Mutating an antibody Fv against a YtkA-like domain-containing protein

Target sequence: MDFTFIFTLSLALIGCSQNYQAQPSELSIAHINENYSQDIMITDGRVVERSFEVKTNFPSDMGVEVKPININDISAYNKLRVEGVPKYKGVYDISISMGFYGAGDDEFSKAYKFVVD

Starting Fv (heavy chain H:, light chain L:, each numbered sequentially): VH: EVQLQESGPSLVKPSQTLSLTCSVTGDSITDFEWSWIRKFPGNKLEYMGYIVGERIIYYHPSLKSRISITRDTSKNQYYLQLNSVTTEDTATYYCARSLFFYWGQGTSVTVSS VL: DIVLTQSPATLSVTPGDSVSLSCRASQSVSEFLHWYQQKSHESPRLLIKYADELQSGIPSRFSGSGSGTDFTLSINSVETEDFGMYFCQQGRQNPRTFGGGTKLEIK

Computed backbone of the complex, before any changes:
């Protein structure tokens, strides 16, 4: 196989797109009145802090928050934690949204299902 | 490349229900915030509400008793339903995605007998 | 609700003039203030997000400034394509609200 062919293919793929991702794709199941902790990693771009938003349908006293793991990290909003002690059973939604440095108008959003058994 | 397009009636009689559809192409409506905004005669804009995910819904307090926003991810569409309309609901209605970066073209709705 | 007051209501200018449009919030919205342009028979177009960040594809003659309650959209050397309505919008809290608009028209 020609070495030039492999090099050309690699360059074409590098130039195609930037795909932001949130890992994991689904949250682990929580249990009522038990400590819960789930990390979320945002990859393929550095999050602009002021653009970061969290929306949920939690009761006001649900006991679960989404926060940066280390607010002092320069990439603080790329490393998030869903944590707390949920007080109500059910199926809830957590939506995160954000922009990225150097991405122009690109916005990323991920809607998670949050199940409390 | 994300595009939004409103569709629905251009004339609705008072006391009836206004029903509008936003058809989205270029991205899935499963994520992001999907909104309805209207512009009254005289250039006043009103943010009516939004849907995010399956169950995160917000309605403007002045509309809360008569507004419904729903979605159908299999059709990649979301909907506005406004009950008991009056002539005060005459406006151009827009669908839009988060930060209002992507707007539909708008659809003009007149409420009159 | 956070009320956004835009002034002047109408601004009549000659192409080439530089202008400033004001938006004042009834309480602090921090930097969560966005500017839109709407020309006749068009949808709103985002110009400035987060008070001072120019949207991709918007000419550099547009700029924004301010924080808290007082915000300004500036147009350096107005072009004929710039005439139309300009709205500010706060995204700090629900209900999200719009200003009453400034009409930029040819003198």

All structures and outcomes below were predicted by computation, and none was tested experimentally.

What H:D31S and H:R55G together produced was far weaker predicted binding. H:Asp31 had rested against target Ser109 and Lys110 and hydrogen-bonded to the Ala111 backbone, while H:Arg55 had formed a salt bridge with target Asp93. The mutant could not be placed reliably on the target, and the effects of its two mutations could not be separated. The starting design remained the parent sequence.

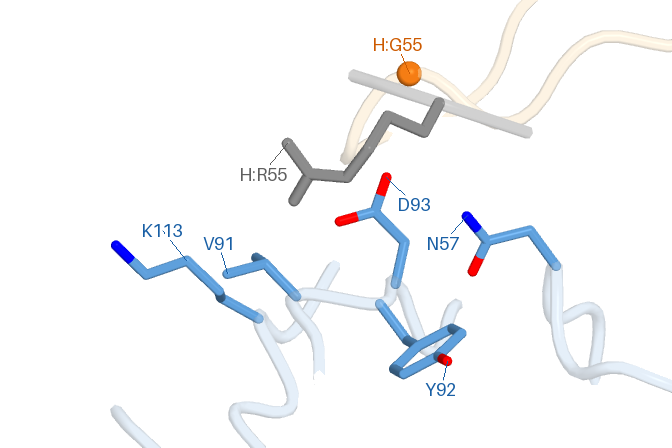
H:R55G near target Asn57, Tyr92 and Asp93, overlaid on the parent's pose, with the old side chain gray, the new one orange and target residues blue. Only one of the repeated predictions is pictured each time, with dashes for its possible hydrogen bonds; the text follows the consensus of the predictions, so the two can differ.

The binder bearing H:L99F was predicted to underperform the parent sequence by a wide margin. H:Leu99, in the third heavy-chain loop, had only grazed target Glu107, and the mutant had no dependable pose. The ring may have been too bulky, although the contacts did not establish this. Leucine was retained.

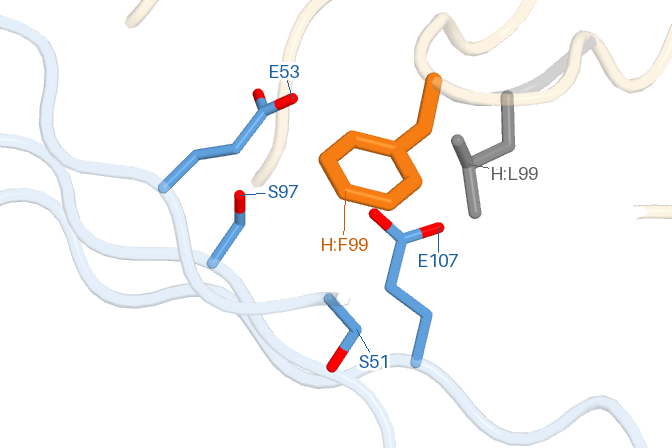
H:L99F near target Ser51, Ser97 and Glu107, overlaid on the parent's pose.

For H:G53T, the prediction was improved binding. H:Gly53, in the second heavy-chain loop, had scarcely reached target Asp93 and Ala111. Threonine packed against Asp93 and hydrogen-bonded to it, as suits a small hydroxyl side chain beside a carboxylate. This probably outweighed the loss of hydrogen bonds from the H:Arg55 backbone to Asp93 and from L:Gln55 to target Asp105. The mutant became the parent sequence.

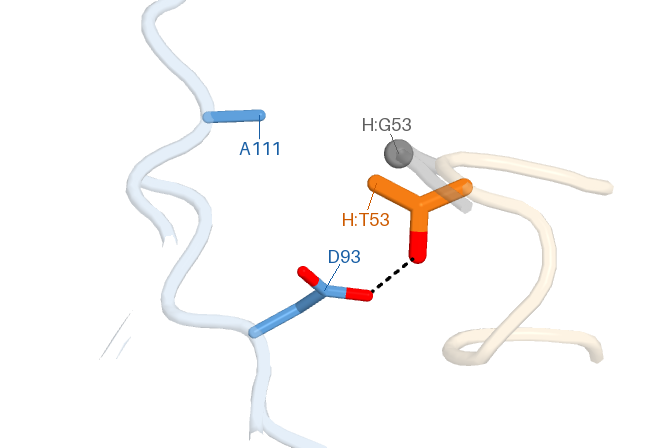
H:G53T with target Asp93 and Ala111.

Predicted affinity after L:E53W stood above that of the parent sequence. In the second light-chain loop, a salt bridge to target Arg50 gave way to tryptophan packing against target Val48. L:Tyr50 gained a backbone hydrogen bond to Arg50 and L:Lys49 a salt bridge to target Glu107, though H:Phe100 lost its packing on Glu107. Covering a nonpolar patch was apparently worth more than the charge pair, and the mutation was carried forward.

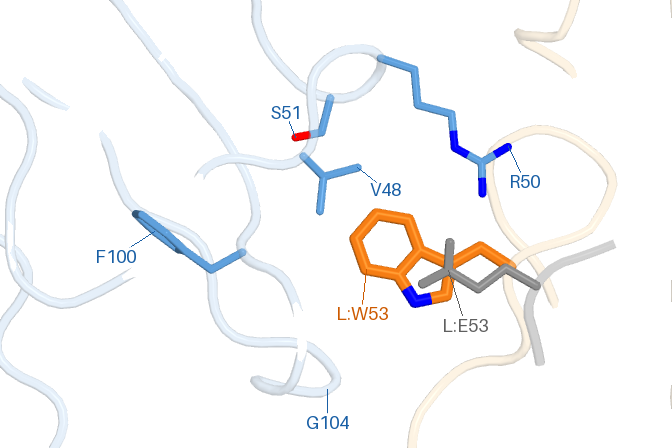
L:E53W with target Val48, Arg50 and Ser51.

H:I56R produced much weaker predicted binding. H:Ile56 had lain against target Lys55, Thr56 and Asp93, whereas the mutant found no convincing pose. Arginine plausibly disturbed this close packing and brought a positive charge too near Lys55. Isoleucine stayed.

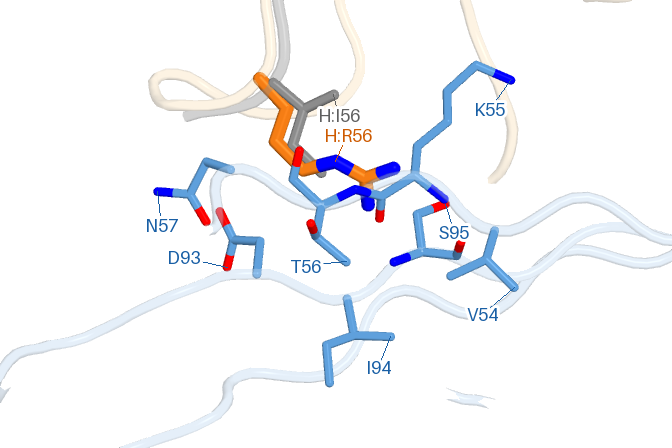
H:I56R near target Lys55, Thr56 and Asp93, overlaid on the parent's pose.

The binder bearing L:F32Y was predicted to perform like the parent sequence. Either ring merely brushed target Arg50, so the added hydroxyl seemed to have little to engage. The mutation was not kept.

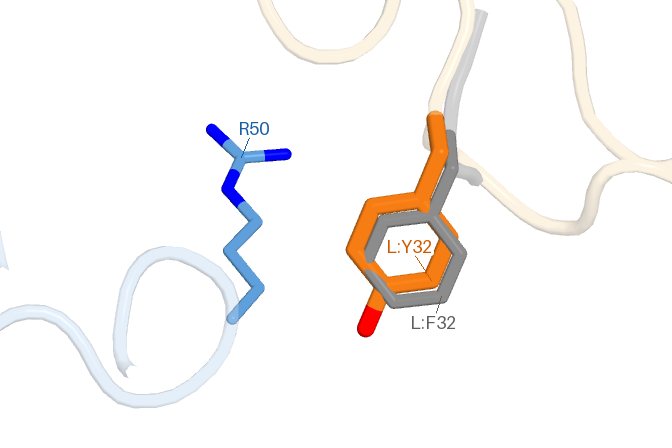
L:F32Y with target Arg50.

For H:F32Y, modelled binding was essentially unaltered. Like phenylalanine, tyrosine lay along target Glu107, Phe108 and Ser109 and made a backbone hydrogen bond to Ser109. The salt bridge from L:Lys49 to Glu107 disappeared at no evident cost. Either aromatic residue appeared to serve, and phenylalanine remained.

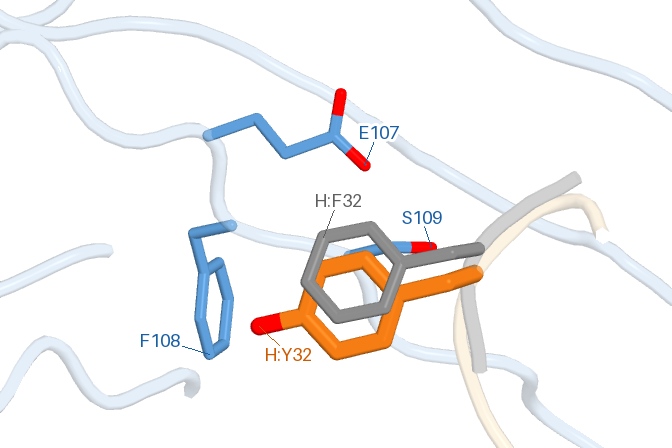
H:F32Y with target Glu107, Phe108 and Ser109.

Predicted affinity after L:W53T fell below that of the parent sequence. Threonine hydrogen-bonded to target Arg50 but gave up the packing on Val48, and the bonds that L:Tyr50 and L:Lys49 had gained alongside tryptophan were lost. A small polar residue seemed a poor substitute for the broad ring, which was retained.

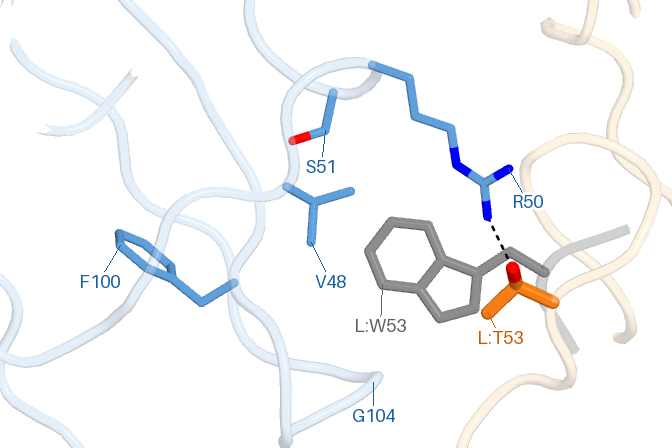
L:W53T with target Val48 and Arg50.

What H:R55L and L:Q55H together produced was tighter predicted binding. H:Arg55 had packed against target Asn57, Val91 and Asp93. Leucine surrendered the Asp93 salt bridge and lay against Asn57, Tyr92 and Asp93. L:His55 kept glutamine's packing on target Asp105 and added a hydrogen bond to it.

The third heavy-chain loop also engaged further: H:Leu99 gained packing on target Met98 and a backbone hydrogen bond to Glu107, and H:Phe100 reached target Gly99. Meanwhile H:Phe101 left Asp105, and L:Lys49 lost its salt bridge to Glu107. Neither mutation could be credited alone, and both entered the parent sequence.

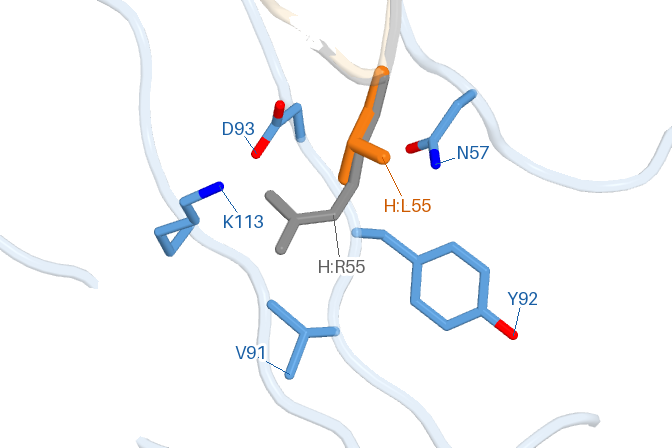
H:R55L with target Asn57, Val91, Tyr92 and Asp93.

The binder bearing H:D31R was expected to perform about as well as the parent sequence. Both residues leaned on target Ser109, although in the mutant H:Phe100 lost its contact with Gly99 and its backbone bond to Glu107. Tolerance of a charge reversal suggested that charge mattered little at this first-loop position. Aspartate was kept.

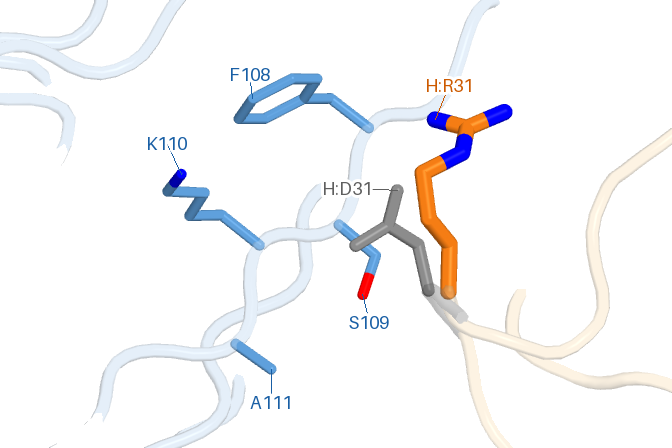
H:D31R with target Ser109 and Lys110.

For H:D31S with H:L99P, the prediction was impaired binding. H:Ser31 still touched target Ser109. H:Leu99, however, had packed against target Ser51, Met98 and Glu107, with a backbone bond to Glu107, and proline made no lasting contact. Neighboring H:Phe100 also lost its hold on Gly99, Asp105 and Glu107. Proline, which constrains the backbone and lacks an amide hydrogen, was the likelier cause, though it was not tested alone. Both mutations were dropped.

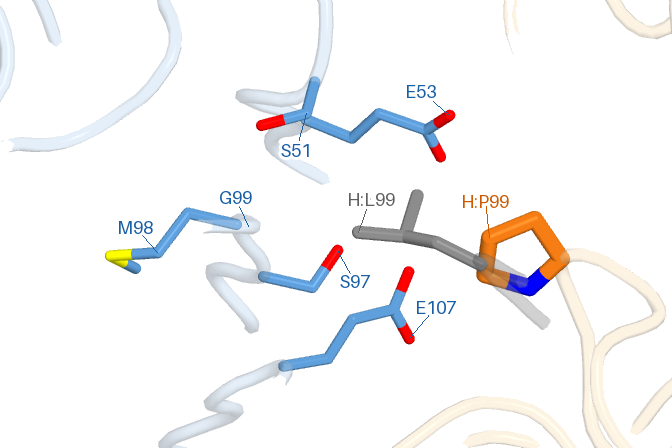
H:L99P with target Ser51, Met98 and Glu107.

Predicted affinity after L:E31Q and L:S56F stood roughly level with that of the parent sequence. L:Gln31 lost glutamate's salt bridge and only skimmed target Arg50. L:Phe56 reproduced serine's packing on target Gly104 and Asp105 and its backbone bond to Asp105, while L:His55 ceased to pack there. The mutations may have been individually neutral or may have offset each other, and neither was adopted.

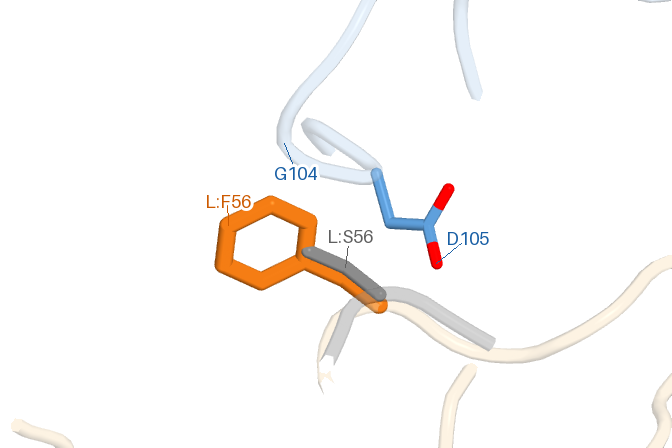
L:S56F with target Gly104 and Asp105.

H:F100E produced far weaker predicted binding. H:Phe100 had packed against target Gly99, Asp105 and Glu107 and made a backbone hydrogen bond to Glu107. The mutant could not be positioned with confidence, probably because it replaced the ring with a negative charge among acidic target residues. Phenylalanine stayed.

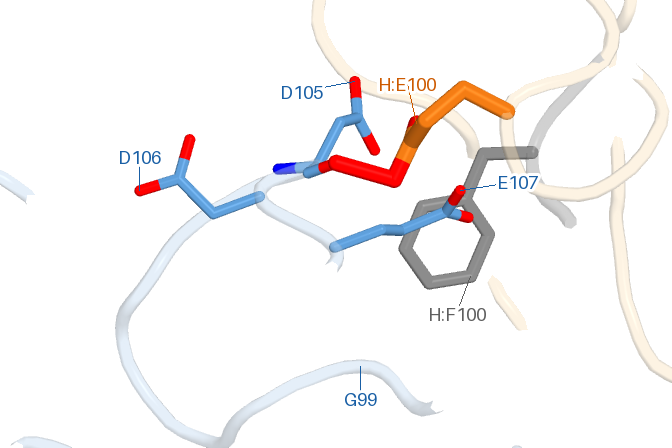
H:F100E near target Gly99, Asp105, Asp106 and Glu107.

The binder bearing L:W53H was predicted to underperform the parent sequence severely. Histidine left target Val48 and made only glancing contact with Arg50, Gly104 and Asp105. L:Ser56 gained a hydrogen bond to Asp105, but H:Leu99 lost its Met98 packing and Glu107 bond, and H:Phe100 left Gly99. A smaller, more polar ring apparently could not replace tryptophan, which was kept.

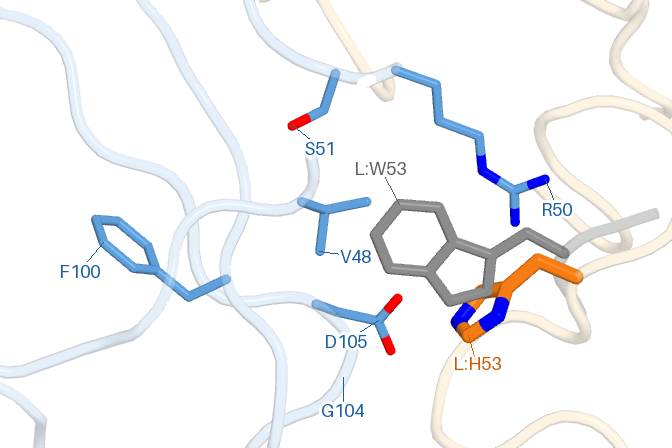
L:W53H with target Val48, Arg50, Gly104 and Asp105.

For H:L55G, modelled binding was greatly impaired. Glycine made backbone hydrogen bonds to target Asn57 and Asp93 but lost leucine's packing against those residues and Tyr92. Side-chain contact thus seemed more valuable here, which might also help explain the earlier mutant containing H:R55G. Leucine remained.

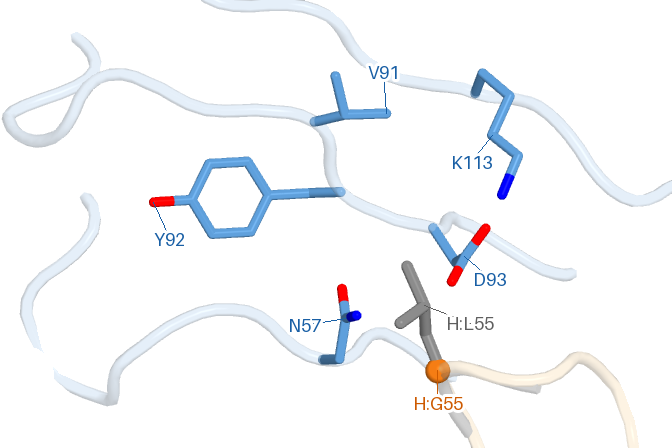
H:L55G with target Asn57, Tyr92 and Asp93.

Predicted affinity after H:L55Y stood below that of the parent sequence, though the drop was smaller than with glycine. Tyrosine still packed against target Asn57 and Asp93 but missed Tyr92, and L:Ser56 lost contact with target Gly104. Bulk probably helped, with leucine's shape fitting better than a flat ring. The mutation was not adopted.

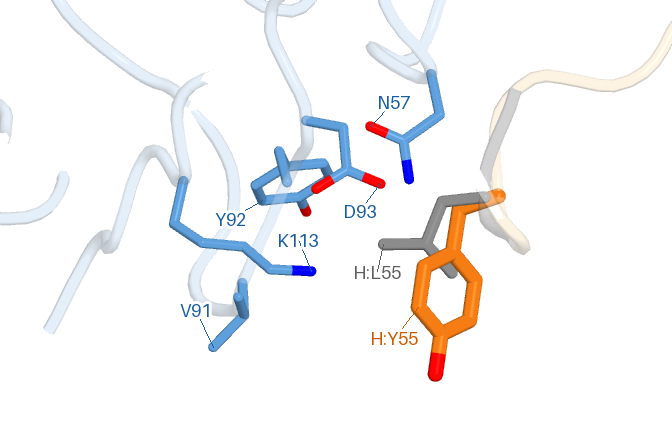
H:L55Y with target Asn57, Tyr92 and Asp93.

The best design therefore carried H:G53T, H:R55L, L:E53W and L:Q55H. Its interface was modelled with confidence, and it was predicted to bind far better than the starting Fv.

Final sequences: VH: EVQLQESGPSLVKPSQTLSLTCSVTGDSITDFEWSWIRKFPGNKLEYMGYIVTELIIYYHPSLKSRISITRDTSKNQYYLQLNSVTTEDTATYYCARSLFFYWGQGTSVTVSS VL: DIVLTQSPATLSVTPGDSVSLSCRASQSVSEFLHWYQQKSHESPRLLIKYADWLHSGIPSRFSGSGSGTDFTLSINSVETEDFGMYFCQQGRQNPRTFGGGTKLEIK

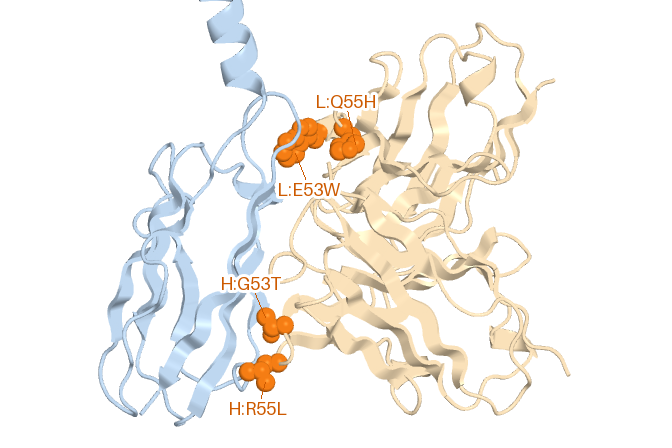
The whole final complex, with the target pale blue, the binder pale orange and side chains that differ from the start as orange spheres.

Overall, the predictions favored close packing supported by well-placed hydrogen bonds. Around target Asp93, they favored a small hydroxyl residue at H:53, leucine at H:55 and isoleucine at H:56. Along target Met98, Gly99 and Glu107, they favored H:Leu99 and H:Phe100, with their backbone bonds to Glu107 intact. Target Val48 was best served by tryptophan at L:53, and the strand from Glu107 to Ser109 accepted phenylalanine or tyrosine at H:32. Histidine at L:55 appeared to suit target Asp105, although its benefit was never isolated.

Salt bridges persisted from H:Glu33 to target Lys55, H:Arg97 to Glu107, L:Lys49 to Asp105, and L:Glu31 and L:Asp52 to Arg50, but those at L:53 and H:55 were given up in mutants with better predicted binding. H:31 and L:32 tolerated the single substitutions tried. The predictions argued against arginine at H:56, glutamate at H:100, phenylalanine and probably proline at H:99, glycine or tyrosine at H:55, and smaller polar residues at L:53.